# Fitting a nanobody to a UPF0102 protein, side chain by side chain

The target was DD412_04660, a UPF0102 protein from Alphaproteobacteria, possibly just one domain of it.

Target sequence: MAISNLKTKQKYEQKGRFAERWAALFLQLKGYKILKRRYQNPLGEIDLILQKGRSIIFCEVKARRSLKTGLEAFSPHQQRRITNGARHFQTRHPAFQSYDYRFDYLIVYGWRCHHLKNAWQ

Starting nanobody: QVQLVETGGGLVQAGGSLRLSCAASGNISSIDIMGWFRQAPGKQRELVAAINSDRITAYADSVKGRFTISRDNTKGSVYLQMNSLKPEDTAVYYCAADDAGAEVLEWLYWGRGTQVTVSS

This is the structural model for those sequences.
């Protein structure tokens, strides 16, 4: 019984690790170019920084059991940290200074993705 | 260390079919996700199809319904069946694979590419 429960937990954790990889794949298939992964800045890290056309997209990825729980997982604190990290990125990358900046949310549940464009400002 | 070699490219008329193969050699147990990219002249390389070790597939919208990716995990081979080909499918096609140990997707291994030309 206990060994069975541990194997089930390990399977969910392994799937959670691969969920972020699947998110990146999903975005590449939709034509986004991945500029940075796990971008480190003084306030933490941004999961993905993407480009599509003349837009730079800062994307938070959440792996959850369902779409509903993913939508409920918004954090204003994390959103503010990512917004500040985007400013850090902008100062370090003057070639993108004239681009439009956008903040997106990507929810991974199972092998599906739900992409919320312009999810916060 | 993993080597990827693509075969099956060529010239085909619009509406035709081609089957690409990618043979992996070396430490193939280090691979989870394999995929096909393509690059047309003057364009950026784009991912068109991918498959993981559980055989879960995903496709770009431009090829969905026409292309099918499949995989032989024992041999480490991946295949791309391309049907209903169009001139805009003309590109160099690259096989690529990730490193299964990485926390984020990174296409670490690349083949040299195979040319697909679709004439009208």
């Amino acid at each position: 019984m206990a060994i069975s429960n541990l194997k089930t937990k390990q399977k969910y954790e392994q799937k959670g690790r691969f969920a972020e990889r699947w998110a990146a794949l999903f975005l590449q298939l939709k034509g986004y170019k991945i500029l940075k992964r796990r971008y480190q800045n003084p306030l933490g890290e941004i999961d993905l920084i993407l480009q599509k056309g003349r837009s730079i997209i800062f994307c938070e990825v959440k792996a959850r059991r369902s779409l509903k729980t993913g939508l409920e997982a918004f954090s204003p604190h994390q959103q503010r940290r990512i917004t500040n990290g985007a400013r850090h990125f902008q100062t370090r990358h003057p070639a993108f200074q004239s681009y439009d900046y956008r903040f997106d949310y990507l929810i991974v549940y199972g092998w599906r993705c739900h992409h919320l464009k312009n999810a916060w400002q | 260390q993993v080597q990827l070699v693509e075969t099956g490219g060529g010239l085909v008329q619009a509406g035709g079919s081609l089957r690409l193969s990618c043979a992996a050699s070396g430490n193939i147990s280090s691979i989870d996700i394999m995929g096909w990219f393509r690059q047309a002249p003057g364009k950026q390389r784009e991912l068109v199809a991918a498959i993981n070790s559980d055989r879960i597939t995903a496709y770009a919208d431009s090829v969905k319904g026409r292309f099918t990716i499949s995989r032989d995990n024992t041999k480490g081979s991946v295949y791309l069946q391309m049907n209903s080909l169009k001139p805009e499918d003309t590109a160099v096609y690259y096989c690529a694979a990730d490193d299964a140990g990485a926390e984020v997707l990174e296409w670490l291994y690349w083949g040299r590419g195979t040319q697909v030309t679709v004439s009208s």

Residues are numbered sequentially along each chain, not by an antibody scheme. All structures and binding effects here were predicted by computation, not measured.

The starting nanobody sat against a target helix. Its Asp32, in the CDR1 loop, and Asp98, in CDR3, formed salt bridges with the target's Arg21. Further along CDR3, Glu103 paired with target Arg38, while Val104 and Leu105 lay by the strand carrying Arg37. CDR2 faced the target's Trp22, Leu25 and Trp111, and the framework reached its Leu29 and Lys30.

## Step 1: Leucine 105 to glutamate

Our model estimated that this CDR3 mutation greatly diminished binding. Leucine had rested against the target's Arg21, Ala24 and Leu25, with a backbone hydrogen bond to Arg37. The variant had no reliable pose, probably because a charged carboxylate is costly to bury on a largely nonpolar patch.

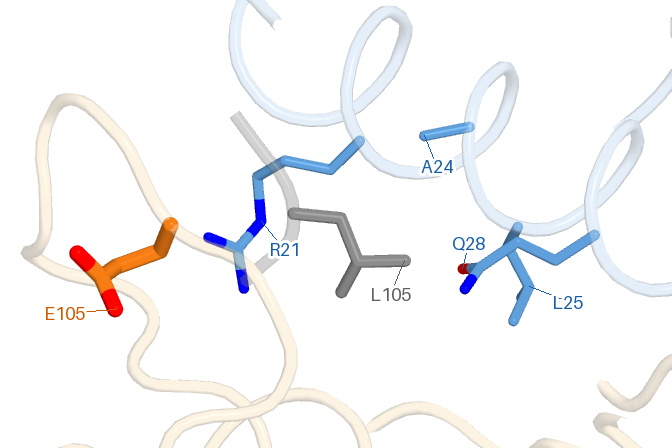
Leucine 105 to glutamate, overlaid on the earlier pose by target Arg21, Ala24 and Leu25, with the old side chain gray, the new one orange and the target blue. Only one of the repeated predictions is pictured each time, with dashes for its possible hydrogen bonds; the discussion ignores those that don't recur across predictions.

## Step 2: Asparagine 52 to lysine

With lysine at this CDR2 position, predicted affinity fell. Asparagine had only grazed the target's Trp22 and Trp111, yet the variant could not be placed with confidence. A long, charged side chain may fit poorly beside those rings.

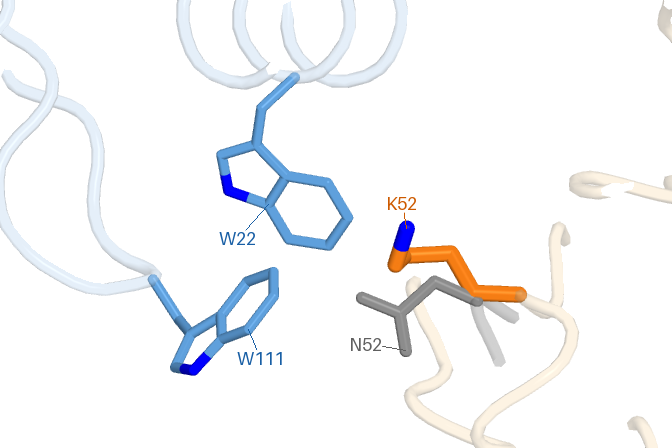
Asparagine 52 to lysine, with target Trp22 and Trp111.

## Step 3: Aspartate 54 to glycine

For this CDR2 variant, computed affinity stayed about level. Aspartate had brushed the target's Trp111, and glycine made no lasting contact. Elsewhere, binder Glu103 gained a salt bridge to Arg17, while Asp99 lost its backbone hydrogen bond to Arg21. Aspartate 54 seemed to contribute little, but the mutation was not kept.

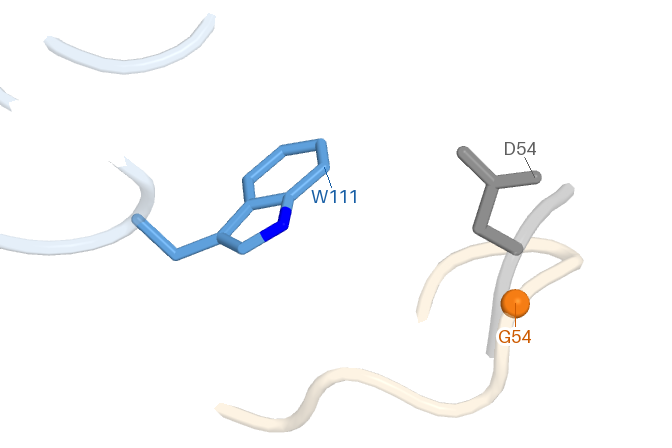
Aspartate 54 to glycine, with target Trp111.

## Step 4: Valine 104 to arginine

This CDR3 mutation sent predicted binding downward. Valine had leaned on the target's Arg37, and the variant found no dependable pose. Another positive charge near the target's Arg37 and Arg38 may have been unwelcome.

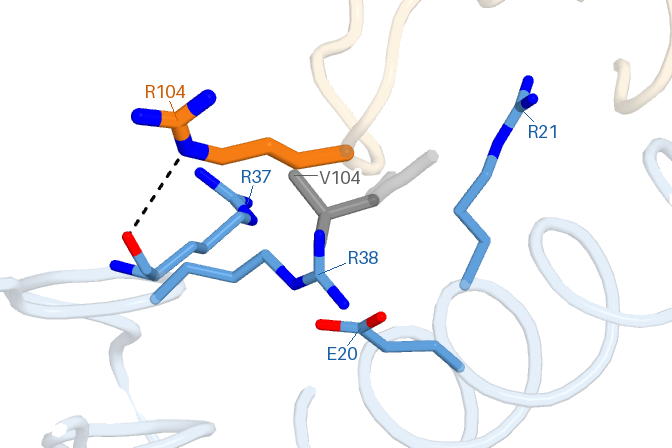
Valine 104 to arginine, with target Glu20, Arg21, Arg37 and Arg38.

## Step 5: Arginine 55 to tyrosine, alanine 102 to serine, valine 104 to tryptophan

By the model's reckoning, this variant was a stronger binder, and it became the best design so far.

Where valine had touched only Arg37, tryptophan spread across the target's Glu20, Arg37, Arg38, Asp47, Leu48 and Val61, and added a backbone hydrogen bond to Arg37. Its broad ring can lie against both nonpolar residues and the carbon stems of charged ones. Serine kept alanine's backbone hydrogen bond to Arg21 and added one through its hydroxyl. Position 55, in CDR2, made no consistent contact before or after. Binder Ile33 also took up contact with the target's Leu25 as Trp107 lost it. The mutations arrived together, so none can claim the gain alone.

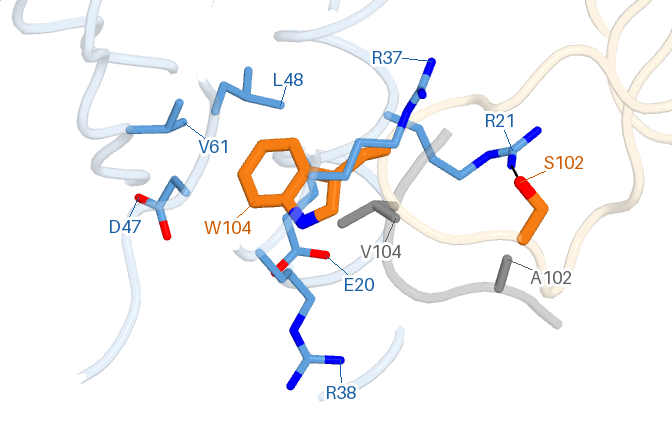
Valine 104 to tryptophan and alanine 102 to serine, with target Glu20, Arg21, Arg37, Leu48 and Val61.

## Step 6: Isoleucine 33 to alanine, tryptophan 104 to valine, leucine 105 to isoleucine

The predicted verdict on these mutations was severe impairment, with no trustworthy pose. They shrank the CDR1 side chain touching the target's Leu25, removed the broad ring at 104 and reshaped the residue on Ala24 and Leu25. Any of these could have loosened the fit.

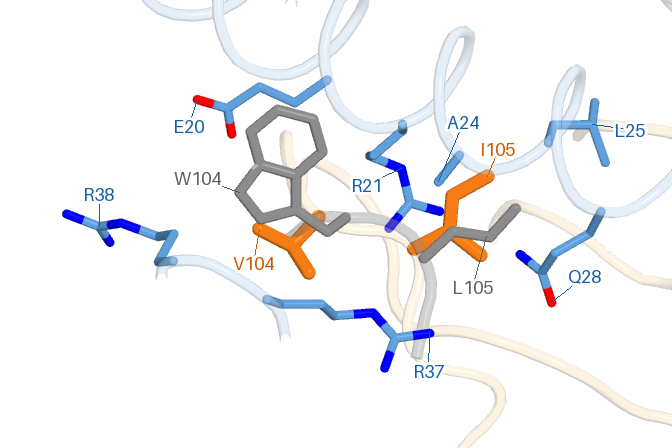
Tryptophan 104 to valine and leucine 105 to isoleucine, overlaid on the earlier pose by target Ala24, Leu25 and Arg37.

## Step 7: Isoleucine 33 to leucine, asparagine 52 to lysine, leucine 105 to valine

The model estimated that this combination sharply weakened binding. Binder Ile33 and Leu105 had both touched the target's Leu25, and the variant had no convincing pose. Lysine 52 had already fared badly alone, so the two nonpolar swaps could not be judged separately.

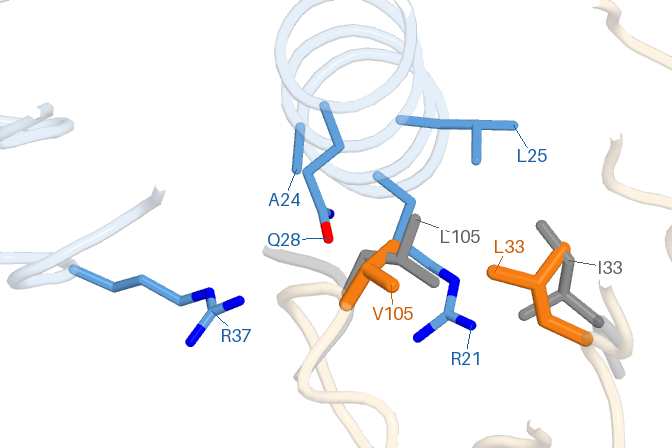
Leucine 105 to valine and isoleucine 33 to leucine, with target Ala24, Leu25 and Arg37.

## Step 8: Glutamate 103 to tryptophan

With this CDR3 mutation, predicted affinity stayed roughly where it was. Glutamate's salt bridge to the target's Arg38 gave way to a ring lying against Arg17, Glu20 and Arg38. The added packing perhaps offset the lost charge pair. Glutamate stayed in the design.

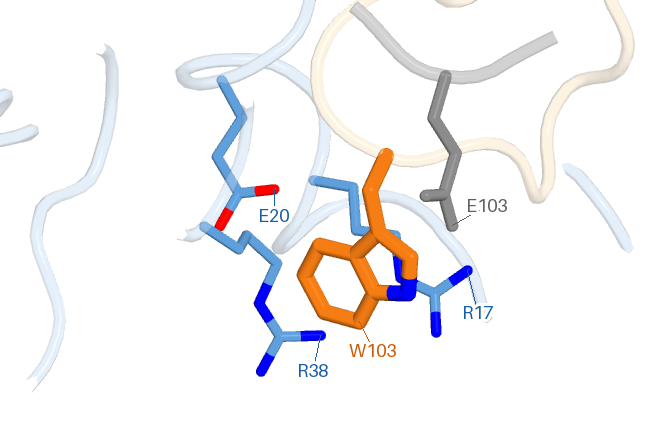
Glutamate 103 to tryptophan, with target Arg17, Glu20 and Arg38.

## Step 9: Serine 102 to threonine

For the threonine variant, modelled affinity dropped below that of the best design so far. The backbone hydrogen bond to the target's Arg21 survived, but the side-chain one did not. Binder Trp104 lost its backbone bond to Arg37 and its contact with Val61, and Trp107 replaced Ile33 on Leu25. The extra methyl group may have nudged the loop out of position.

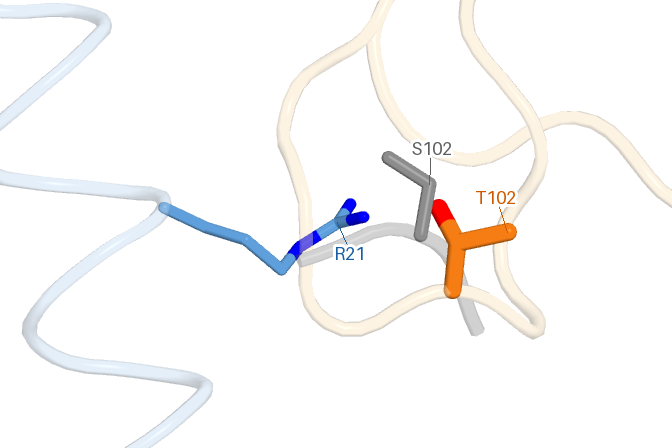
Serine 102 to threonine, with target Arg21.

## Step 10: Aspartate 32 to glutamate, tryptophan 104 to asparagine, tryptophan 107 to tyrosine

Together these drove computed binding steeply downward, leaving no reliable pose. Binder Asp32 had paired with the target's Arg21, Trp104 had reached Leu48 and Val61, and Trp107 had hydrogen-bonded to Gln28. Small, polar asparagine is an unlikely substitute for a large ring, but the blame could not be divided.

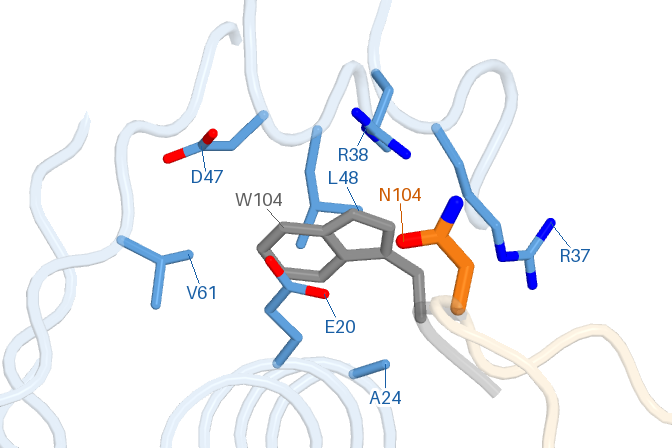
Tryptophan 104 to asparagine, overlaid on the earlier pose by target Arg37, Leu48 and Val61.

## Step 11: Threonine 57 to valine, tryptophan 104 to proline, glutamate 106 to glutamine

The model rated this variant a far weaker binder and could not place it confidently. Binder Thr57 had made no regular contact, while Trp104 and Glu106 had both touched the target's Arg37. Proline lacks both the aromatic surface and a backbone NH, making it a plausible but unproven culprit.

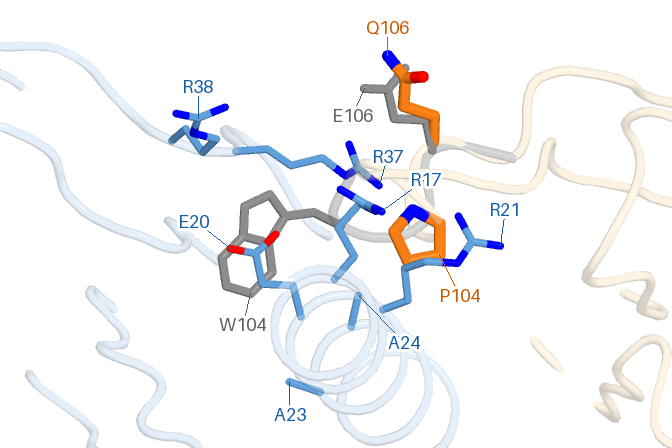
Tryptophan 104 to proline and glutamate 106 to glutamine, overlaid on the earlier pose by target Glu20, Arg37 and Arg38.

## Step 12: Alanine 100 to valine, serine 102 to glycine, tryptophan 104 to phenylalanine

The prediction for these CDR3 mutations was a large loss of binding, with no dependable pose. Binder Ala100 had skimmed the target's Arg21, and Ser102 had hydrogen-bonded to it. Phenylalanine kept a smaller ring at 104, but whether it could serve on its own remained unknown.

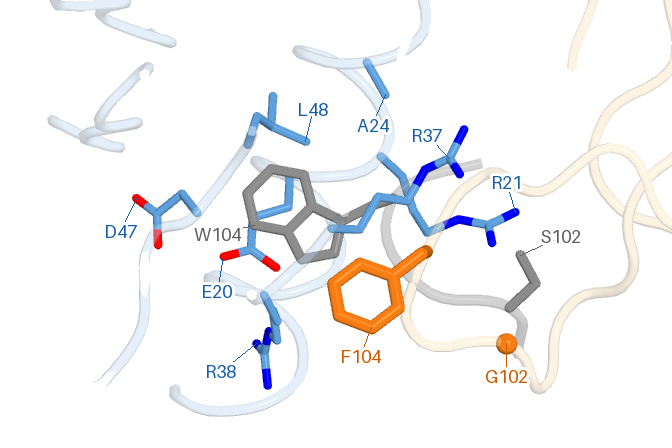
Tryptophan 104 to phenylalanine and serine 102 to glycine, with target Arg21, Arg37 and Leu48.

## Step 13: Leucine 105 to isoleucine

Our model estimated that this mutation alone greatly reduced binding. Leucine had fitted against the target's Ala24 and Leu25, whereas its isomer gave no credible pose. Isoleucine branches closer to the backbone, which may spoil that fit or the backbone hydrogen bond to Arg37. This swap could by itself account for step 6.

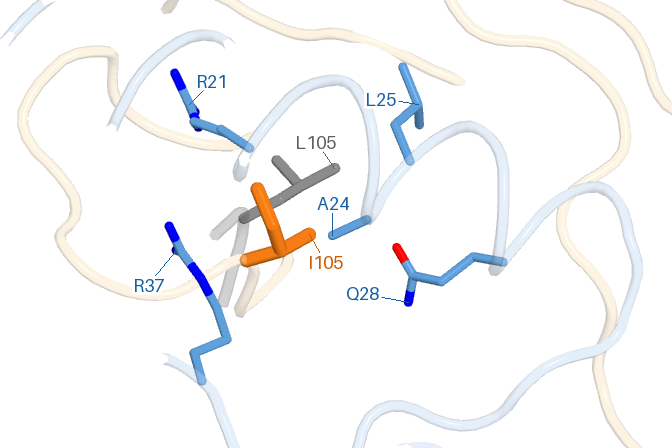
Leucine 105 to isoleucine, with target Ala24, Leu25 and Arg37.

## Step 14: Serine 102 to glycine

With glycine here, predicted affinity plunged and the pose became uncertain. Serine's hydroxyl bond to the target's Arg21 may not be the whole story, since the starting design held its pose with alanine. Glycine probably also made the loop too flexible. The result offered a sufficient explanation for step 12.

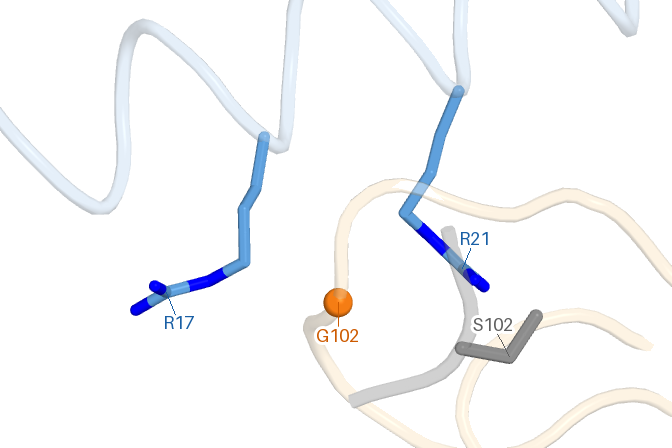
Serine 102 to glycine, overlaid on the earlier pose by target Arg17 and Arg21.

## Step 15: Aspartate 32 to glutamate

For this CDR1 variant, expected affinity fell a long way, and no confident placement emerged. Glutamate keeps the charge but is one carbon longer, so the salt bridge to the target's Arg21 probably depends on exact reach. Step 10 had carried the same mutation, so it said little about its tryptophan swaps.

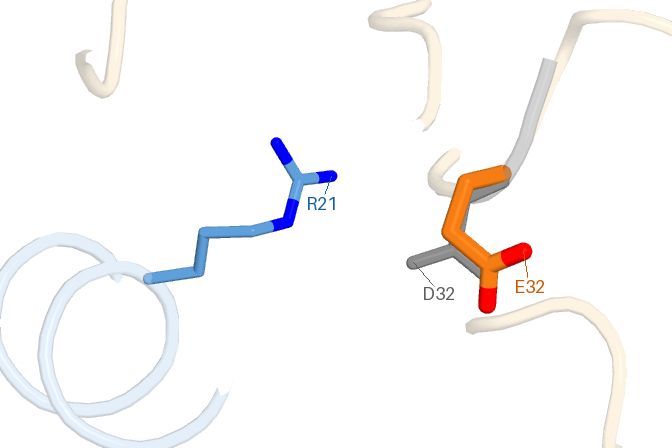
Aspartate 32 to glutamate, overlaid on the earlier pose by target Arg21.

## Step 16: Isoleucine 56 to lysine

This CDR2 mutation moved predicted binding upward and was carried forward. Both side chains lay against the target's Trp111, so the contacts did not explain the gain. Lysine can rest its carbon chain on a ring while its charged tip stays in water, which may have helped.

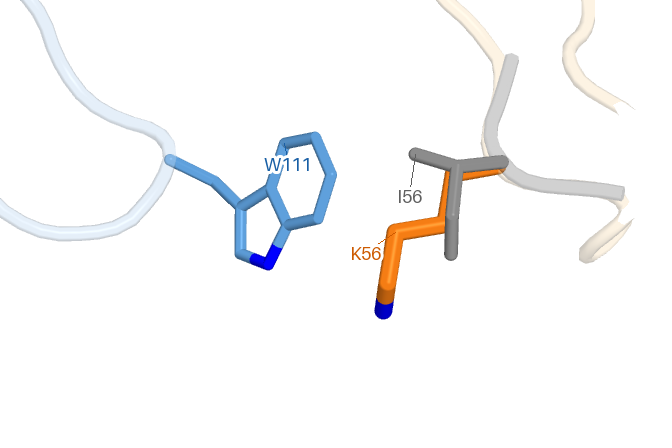
Isoleucine 56 to lysine, with target Trp111.

## Step 17: Asparagine 52 to valine

By the model's reckoning, this variant bound far more strongly, making it the best design so far. Asparagine had scarcely reached the target's Trp111, but valine nestled against Tyr12, Trp22 and Trp111. A compact, nonpolar side chain apparently suited this aromatic cluster better than asparagine or lysine. Binder Tyr55 also settled onto Trp111, and Trp107 took over from Ile33 on Leu25.

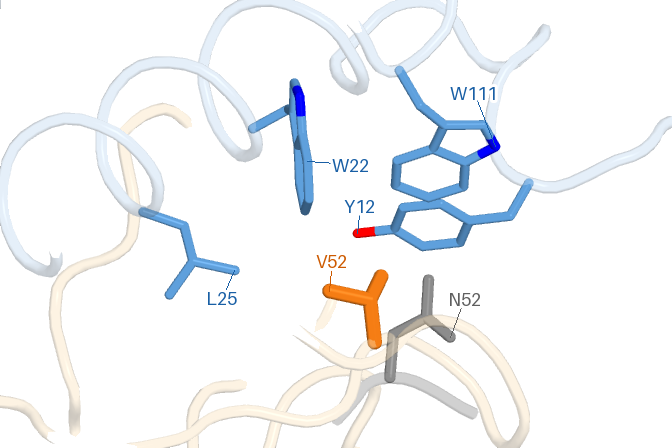
Asparagine 52 to valine, with the old binder overlaid on the new pose by target Tyr12, Trp22, Leu25 and Trp111.

## Step 18: Alanine 58 to leucine

The computed verdict on this CDR2 mutation was weaker binding, so it was dropped. Leucine pressed against the target's Trp22 and Leu29, which alanine had only brushed. However, binder Val52 lost Trp22 and Trp107 lost Leu25, suggesting that the added bulk pushed other contacts apart.

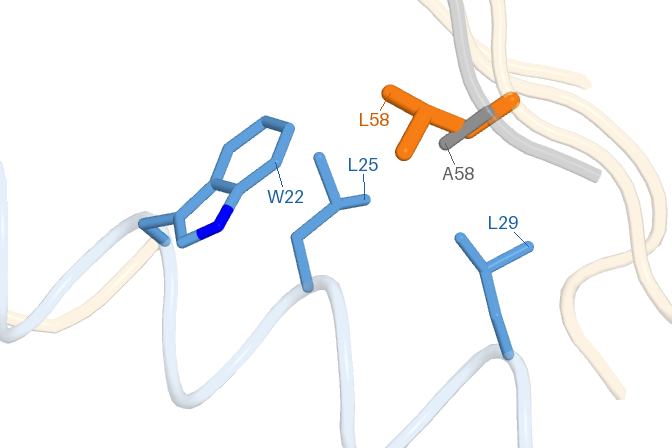
Alanine 58 to leucine, with target Trp22, Leu25 and Leu29.

## What this target wants from a binder

The best design overall came from step 17 and carried Val52, Tyr55, Lys56, Ser102 and Trp104. It had a confidently modelled interface and was predicted to bind far better than the start.

Final nanobody: QVQLVETGGGLVQAGGSLRLSCAASGNISSIDIMGWFRQAPGKQRELVAAIVSDYKTAYADSVKGRFTISRDNTKGSVYLQMNSLKPEDTAVYYCAADDAGSEWLEWLYWGRGTQVTVSS

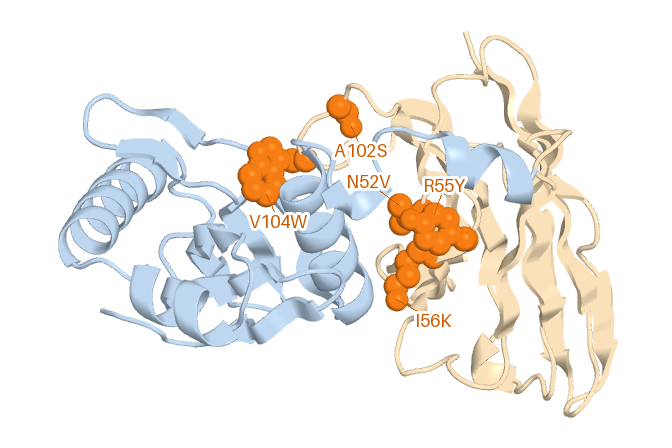
The final complex, with the target pale blue, the binder pale orange and side chains that differ from the start as orange spheres.

The predictions favor surrounding the target's Arg21 with acids and hydrogen-bonding partners: binder Asp32, Asp98, the backbone of Asp99, and Ser102. Beside these, they favor leucine at 105 on the target's Ala24 and Leu25. The best design also had tryptophan at 104, reaching Leu48 and Val61, though its benefit was never isolated. Both residues made backbone hydrogen bonds to Arg37.

In CDR2, the predictions favor valine at 52 among the target's Tyr12, Trp22 and Trp111, lysine at 56 along the tryptophans, and a small residue at 58. Positions 54 and 103 each tolerated a very different side chain.

They argue against lysine at 52, arginine at 104, glutamate at 105 and glycine at 102. They also warn against assuming that similar residues are interchangeable: glutamate at 32, threonine at 102 and isoleucine at 105 each lowered predicted binding on its own.